# Antibody Fv edits against a DUF192 domain-containing protein

The target was a DUF192 domain-containing protein from Alphaproteobacteria.

Target sequence: MALLIALMLPLEARALAVRQLEIETKTGPRHFTVEIADTDATRAYGLMQRTELPADRGMLFDFIEPQPVAFWMKDTLIPLDMLFIDKRGLILRIHKQAVPESETPIPSGFPVRAVLEIGGGQSDRQGIAVGDRVRDPIFPAP

Starting heavy and light chains, each numbered sequentially: VH: QVQLQQSGAELVRPGTSVKISCKASGYTFTNYYMGWVKQRPGHGLEWIGDIYPKNGKANYNEKFKGKATLTADTSSSTAYMQLSSLTSEDSAVYFCATRIGRADYWGQGTTLTVSS VL: DIQMTQSSSSFSVSLGDRTTITCKASEDILDSLAWFQQKPGNAPRLLISGATTLQTGVPSRFSGSGSGKDYTLSITSLQTEDVATYYCQQRFIRPPTFGGGTKLEIK

The predicted pose of the binder on its target:
Amino acid sequence: MALLIALMLPLEARALAVRQLEIETKTGPRHFTVEIADTDATRAYGLMQRTELPADRGMLFDFIEPQPVAFWMKDTLIPLDMLFIDKRGLILRIHKQAVPESETPIPSGFPVRAVLEIGGGQSDRQGIAVGDRVRDPIFPAP
Amino acid sequence: QVQLQQSGAELVRPGTSVKISCKASGYTFTNYYMGWVKQRPGHGLEWIGDIYPKNGKANYNEKFKGKATLTADTSSSTAYMQLSSLTSEDSAVYFCATRIGRADYWGQGTTLTVSS
Amino acid sequence: DIQMTQSSSSFSVSLGDRTTITCKASEDILDSLAWFQQKPGNAPRLLISGATTLQTGVPSRFSGSGSGKDYTLSITSLQTEDVATYYCQQRFIRPPTFGGGTKLEIK
């Protein structure tokens, strides 16, 4: 049965869709190439075991329906910035420089449609701030 | 002035164990992974594992599980790698290395010779 | 584990020439690729990270390119100090793995 193979094949968690998204900042657009985590399994695994995340790369955690979430850095080996994004694509909170391997939950505090994880320090380097808008197909057009 | 200073060369007999040290200075030791790399002549570079000194959690290449044990002493800012049940296959140069921001810092290497 | 393949183990090149060293990953590593230079008796030296980002203090004659599974290190205007062995490394996911190395020699 295909179910038995799927239960034994964590490799599907590694074959994520990849697309470009844009963040509108006060000083112009910023472009990222992101992996999409849109299932319970892919969101739970996230960026675990990654040893590098290049400056223009990230992972977009799509929760499908807006909901409060909490993130952690368990088994996550690189520092990350976490951008908490509502259903309109508006960044409501940025948690900067999340500490590798920390199991302390980082709550969204609000219902979010998505979280974007990028390399630690990249939000500052790219001039990304709370109130900036993320453009991606999961958010409505302006 | 980040520096990684490794312990000196070792000449040991098969079946014994050895412990190689890597003393860190010039940065906050507990905030960065310390990695270990093996290099045999003609065999290139192999990542052995790494350790996060703040919590002591070590991660290993499967090939080296049971062979290598990584520890860290935060009070002395020193990482250690113990190699057990030594064979001639363990004769190599071993490096410690850390990544800080976009830069790598490597120890000078420790030559291990396992001789019967 | 992700296997990294450098198809040439050595090149003989002339001073002043342009040369390229290739590296192929067994799966997409999303530009998480580093290049190292190593001279005999020394530790590896990081030249390039993120496939294209040149490290501070590395001469501009070095450059990196590629994406997906296929990556290239280019050296323009080869100099005597560039004689070394070059390794690629994927930094995408544990265990980070190295290519087998490519040794540059002077003709």

All structures and binding outcomes were computed predictions, not measurements.

## Heavy Tyr33Phe and Asn55Gly

Heavy Tyr33 (CDR-H1) packed against target Leu77 and Glu101, hydrogen-bonding to the latter, which heavy Asn55 (CDR-H2) grazed. Under these edits, predicted affinity fell below that of the starting baseline. No reliable binding mode emerged, leaving the cause unresolved.

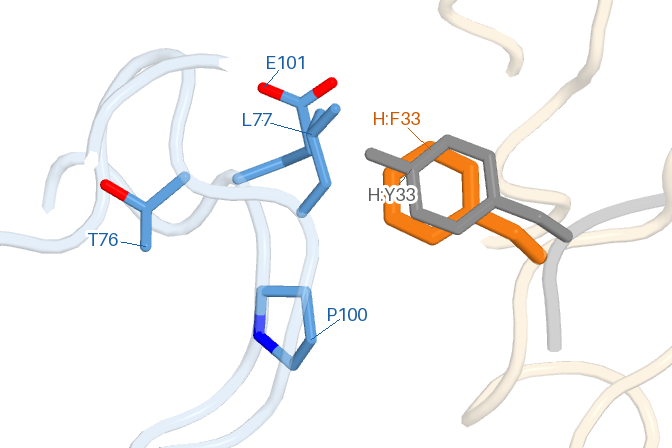
Heavy Tyr33Phe near target Leu77 and Glu101, with the old side chain gray, the new one orange and target residues blue. The close-ups each come from a single predicted structure, whose polar contacts are dashed; the text goes by what most predictions agree on, which may be fewer bonds.

## Light Arg91Gln and Phe92Val

In CDR-L3, light Arg91 and Phe92 formed backbone hydrogen bonds along target Thr51–Glu52 and packed against target Glu52 and Arg50, respectively. Once the edits were introduced, the modelled interaction weakened. The candidate could not be placed reliably; shorter side chains may have supported this backbone pairing less well.

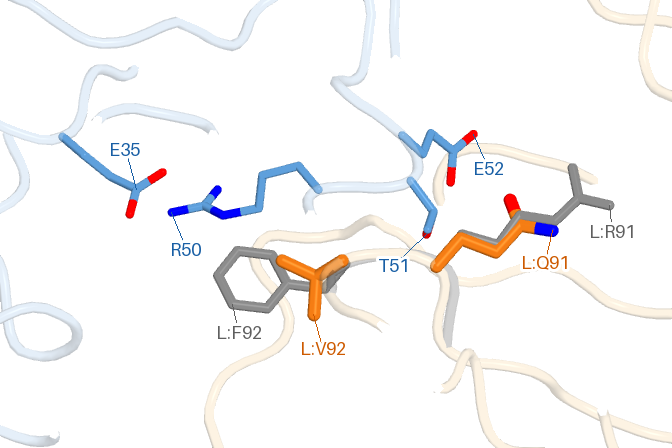
Light Arg91Gln and Phe92Val, overlaid on the baseline pose, near target Arg50, Thr51 and Glu52.

## Light Leu30Val and Ser32Pro

In CDR-L1, light Leu30 rested on target Glu35, and light Ser32 on target Glu52. The edited form was predicted to grip the target less tightly. Its placement was uncertain, although proline, which constrains the backbone, might have distorted the loop.

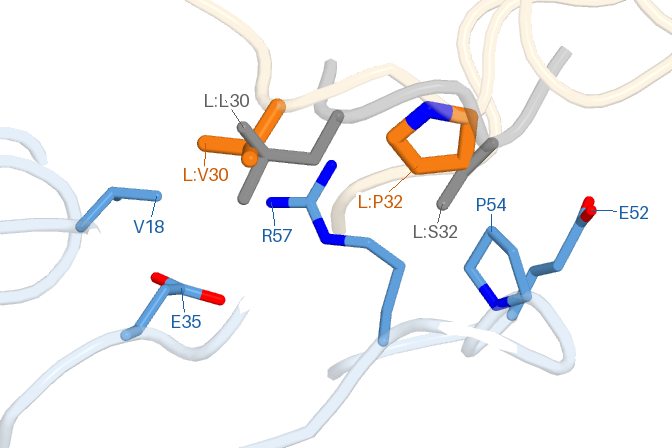
Light Leu30Val and Ser32Pro near target Glu35, Glu52 and Pro54.

## Light Asp31Gln and Arg94Pro

Light Asp31 formed a salt bridge with target Arg57, while light Arg94 hydrogen-bonded to target Gln49, partly backbone to backbone, and touched target Leu77. Predicted binding was diminished by these edits. No dependable pose resulted. Glutamine lacks aspartate's charge and proline lacks a backbone NH, so either could have been responsible.

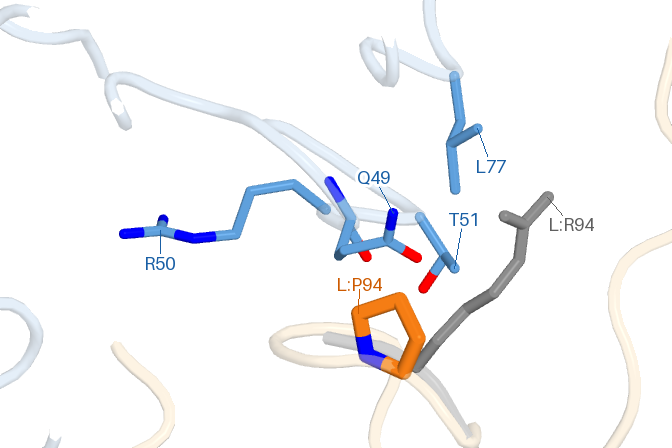
Light Arg94Pro, overlaid on the baseline pose, near target Gln49 and Leu77.

## Heavy Gly101Glu and light Glu27Gln

Neither heavy Gly101 (CDR-H3) nor light Glu27 (CDR-L1) touched the target consistently. Under these edits, predicted affinity rose, and the candidate became the baseline.

Heavy Glu101 formed a salt bridge with helical target Arg125, whereas light Gln27 made no stable contact. The new charge pair was the likelier cause, though it was not tested alone. Elsewhere, light Arg91 gained a salt bridge to target Glu52, light Gly50 lost its backbone hydrogen bond to that residue, and heavy Arg102 now lay near the like-charged target Arg125.

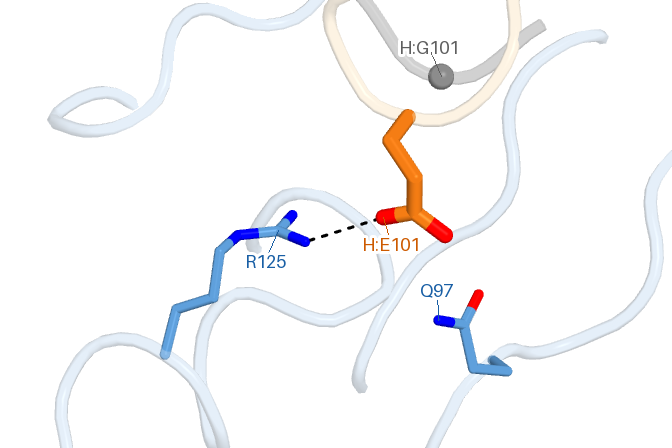
Heavy Gly101Glu near target Gln97 and Arg125.

## Heavy Tyr52Leu and light Gly50His

Heavy Tyr52 (CDR-H2) now only brushed target Val99 and Pro100, as light Gly50 (CDR-L2) did target Glu52 and Pro54. With both replaced, the computed interaction weakened. The pose was unresolved; histidine may have been too bulky for the glycine's place.

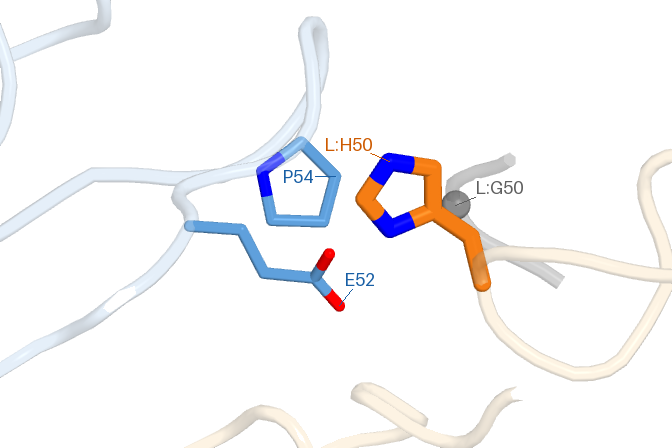
Light Gly50His near target Glu52 and Pro54.

## Heavy Arg102Trp and light Ile93His

Heavy Arg102 faced the positive charge of target Arg125, and light Ile93 packed against target Gln49. This form was predicted to grip more tightly and became the baseline, retaining the previous gain.

Heavy Trp102 packed on target Arg125, probably replacing repulsion with a favorable contact between ring and cation. Light His93 kept the packing on target Gln49 and added a hydrogen bond to target Tyr45. Either edit, or both, could have helped.

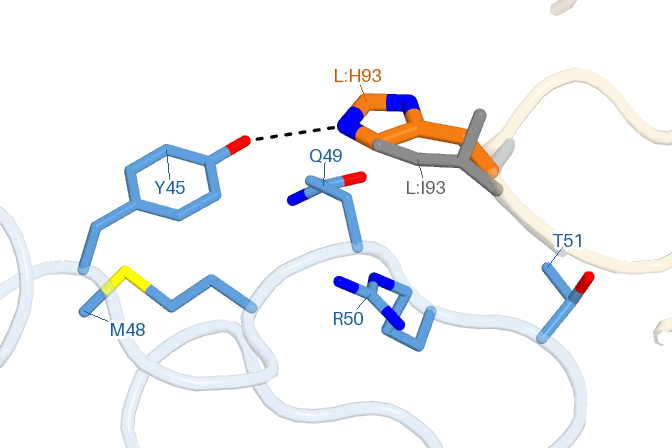
Light Ile93His near target Tyr45 and Gln49.

## Heavy Arg99Trp and light Phe92Met

Heavy Arg99 (CDR-H3) hydrogen-bonded to the backbone of target Thr51, and light Phe92 lay against target Arg50. Predicted binding was greatly diminished by the edits. No credible pose was found. Tryptophan probably could not reproduce arginine's flexible reach, and methionine offered no aromatic face.

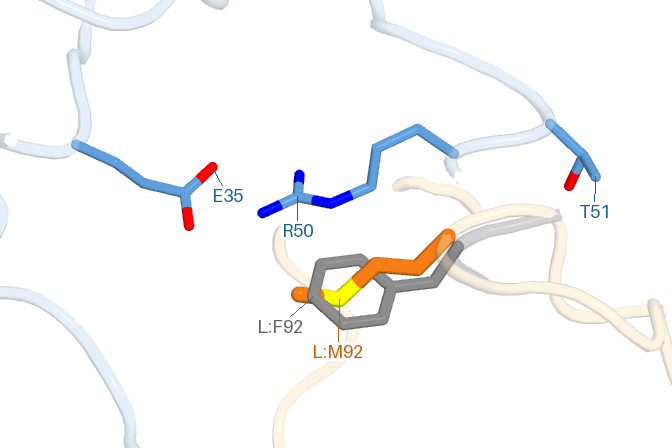
Light Phe92Met near target Glu35, Arg50 and Thr51.

## Heavy Arg99Asp and light Leu30His

The baseline's heavy Arg99 bonded to the target Thr51 backbone, and light Leu30 touched target Glu35. Under these edits, predicted affinity dropped sharply. The binding mode was undefined, but a short acid would be expected to substitute poorly for a long hydrogen-bond donor.

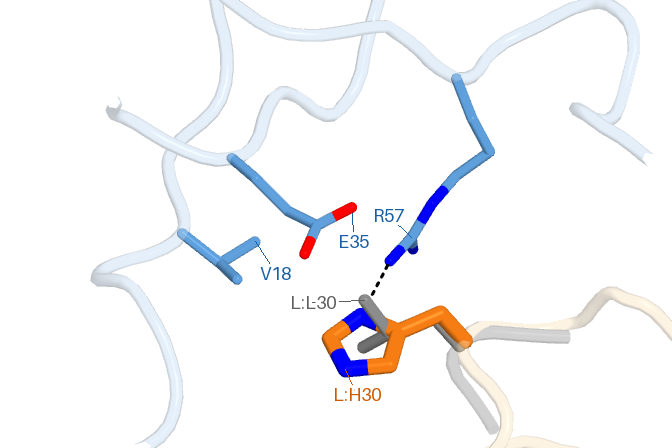
Light Leu30His near target Val18, Glu35 and Arg57.

## Heavy Tyr33Leu and light Ser32Glu

Heavy Tyr33 contacted target Leu77 and Glu101; light Ser32 skimmed target Glu52 and Pro54. Once the edits were made, the modelled interaction weakened greatly, with no trustworthy pose. Losing the aromatic ring, or placing an acid beside target Glu52, might explain this.

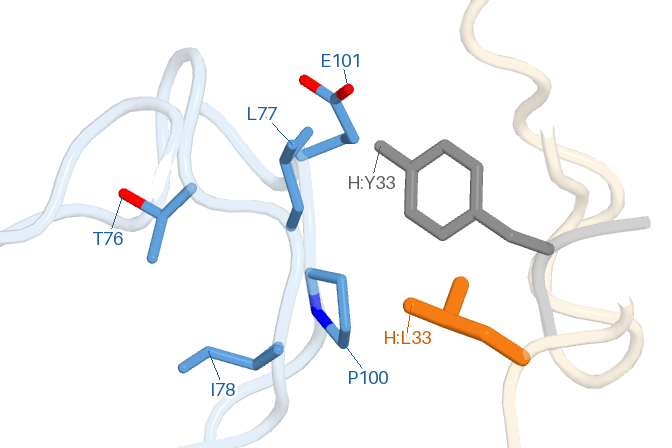
Heavy Tyr33Leu near target Leu77, Pro100 and Glu101.

## Heavy Tyr52Phe and light Ser32Asn

In this baseline, heavy Tyr52 packed against target Pro100 and Glu101, while light Ser32 lay at the fringe of target Glu52 and Pro54. The edited form was predicted to hold the target less tightly. Heavy Phe52 preserved the packing and light Asn32 settled against target Pro54, but light Arg91 lost its salt bridge to target Glu52, possibly disturbed by the larger asparagine.

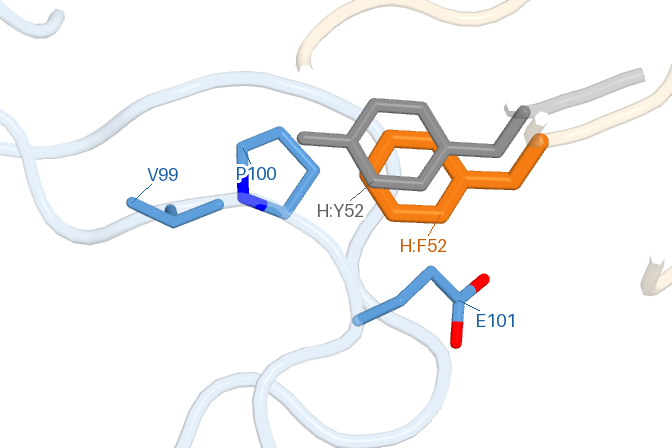
Heavy Tyr52Phe near target Val99, Pro100 and Glu101.

## Light Asp31Tyr and Arg91Lys

Light Asp31 paired with target Arg57, and light Arg91 engaged target Thr51 and Glu52. Computed binding was strongly diminished by these edits. The candidate had no settled pose. Tyrosine removed the negative charge, and lysine, though positive, may not have matched arginine's geometry.

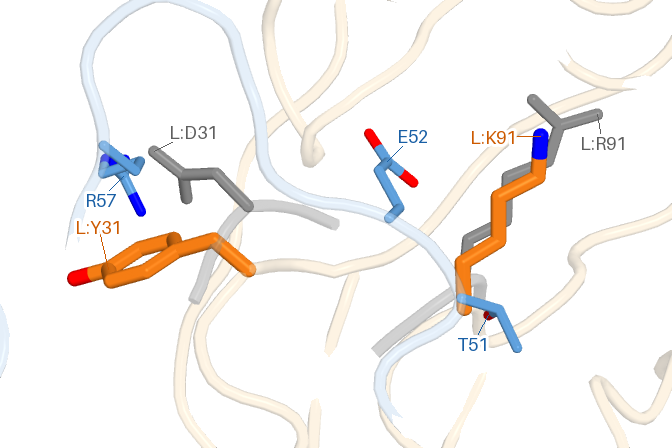
Light Asp31Tyr and Arg91Lys near target Thr51, Glu52 and Arg57.

## Light Leu30Ile and Asp31Asn

Light Leu30 and Asp31 met target strand residues Glu35 and Arg57, respectively. Under these edits, predicted affinity fell steeply. Light Ile30 kept its packing and gained a backbone hydrogen bond to target Arg57. Light Asn31 still touched that arginine, but without a salt bridge, suggesting that shape could not replace charge. Heavy Trp102 also lost its packing on target Arg125.

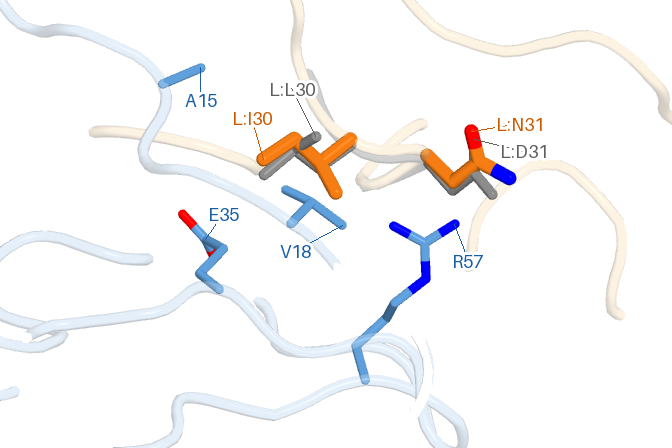
Light Leu30Ile and Asp31Asn near target Glu35 and Arg57.

## Heavy Tyr52Leu and light Phe92Arg

Heavy Tyr52 covered target Pro100 and Glu101, and light Phe92 adjoined target Arg50. Once both were changed, the predicted interaction weakened. Heavy Leu52 retained packing only on target Glu101. Light Arg92 gained a salt bridge to target Glu35 but pressed against target Arg50, where repulsion may have outweighed that gain.

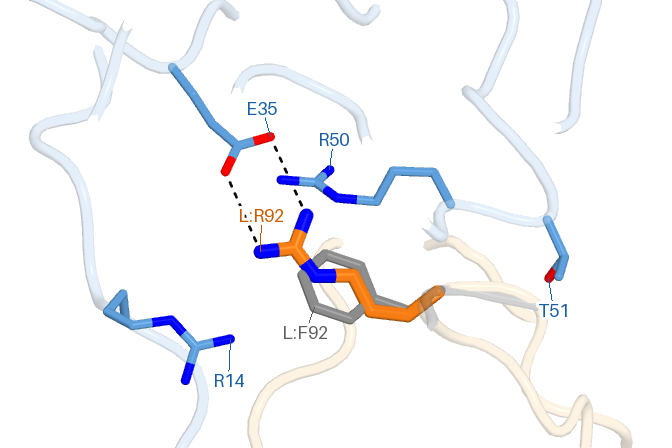
Light Phe92Arg near target Glu35 and Arg50.

## Light Asp31Met and Ser32Lys

Light Asp31 countered the charge of target Arg57, and light Ser32 sat loosely beside target Glu52 and Pro54. This form was predicted to grip far less tightly. It could not be positioned with confidence; losing the acid and adding a long cation both plausibly contributed.

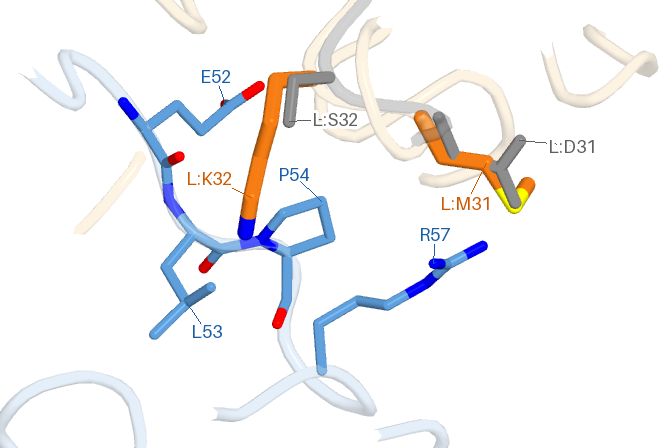
Light Asp31Met and Ser32Lys, overlaid on the baseline pose, near target Glu52, Pro54 and Arg57.

## Heavy Tyr33Phe and Tyr52Thr

Both heavy tyrosines contacted target Glu101, with heavy Tyr33 also touching target Leu77 and heavy Tyr52 touching target Pro100. Predicted binding was greatly enhanced by these edits, which were kept.

Heavy Phe33 packed on target Leu77 without the former hydrogen bond, and heavy Thr52 still contacted target Pro100 and Glu101. Heavy Tyr32, Lys54 and Asn55 gained packing on target Pro79, Val99 and Glu101, respectively, suggesting that reduced bulk let the loops sit closer. Heavy Tyr33Phe had fared worse alongside Asn55Gly in the starting design, so its effect could not be separated from its context.

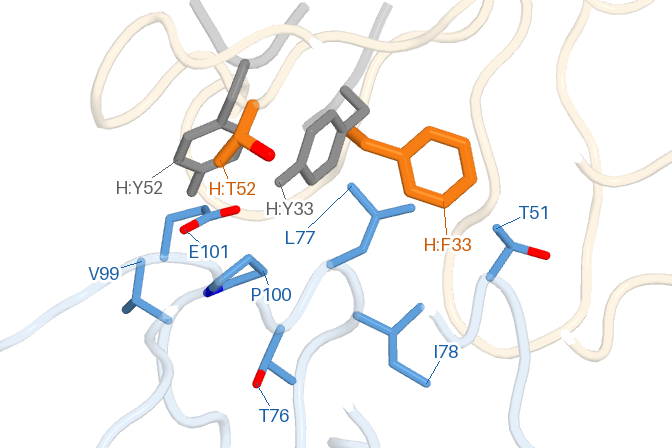
Heavy Tyr33Phe and Tyr52Thr near target Leu77, Val99, Pro100 and Glu101.

## Final design

The best design carried heavy Tyr33Phe, Tyr52Thr, Gly101Glu and Arg102Trp with light Glu27Gln and Ile93His. It had a confidently modelled interface and was predicted to bind far better than the start.

Final sequences: VH: QVQLQQSGAELVRPGTSVKISCKASGYTFTNYFMGWVKQRPGHGLEWIGDITPKNGKANYNEKFKGKATLTADTSSSTAYMQLSSLTSEDSAVYFCATRIEWADYWGQGTTLTVSS VL: DIQMTQSSSSFSVSLGDRTTITCKASQDILDSLAWFQQKPGNAPRLLISGATTLQTGVPSRFSGSGSGKDYTLSITSLQTEDVATYYCQQRFHRPPTFGGGTKLEIK

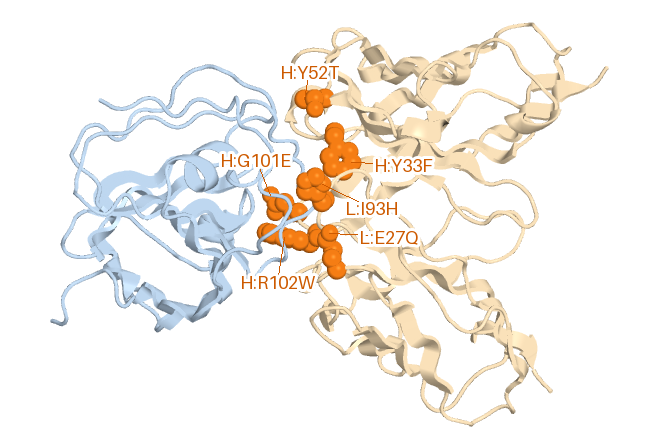
The final complex, with the target pale blue, the binder pale orange and changed side chains as orange spheres.

## What the predictions favored

Because edits came in pairs, these preferences remained inferences. The predictions favored holding target loop Gln49–Glu52 with light Arg91, Phe92, His93 and Arg94 and heavy Arg99, combining backbone hydrogen bonds with long cations and rings. They also favored complementary charges: light Asp31 at target Arg57, heavy Glu101 at target Arg125, and the unedited heavy Lys57 at target Asp75 and Glu101.

For packing, they favored tryptophan at heavy 102, which finally spanned target Glu52, Pro54, Ala55, Gly119, Gln122 and Arg125. An aromatic ring at heavy 33 suited target Leu77, a compact threonine at heavy 52 suited target Pro100, and leucine at light 30 suited target Glu35.

The predictions argued against neutralizing light Asp31, replacing heavy Arg99 or light Arg91, enlarging light Ser32 or Gly50, introducing proline into the contacting light loops, and placing cations beside target Arg50 or Arg125.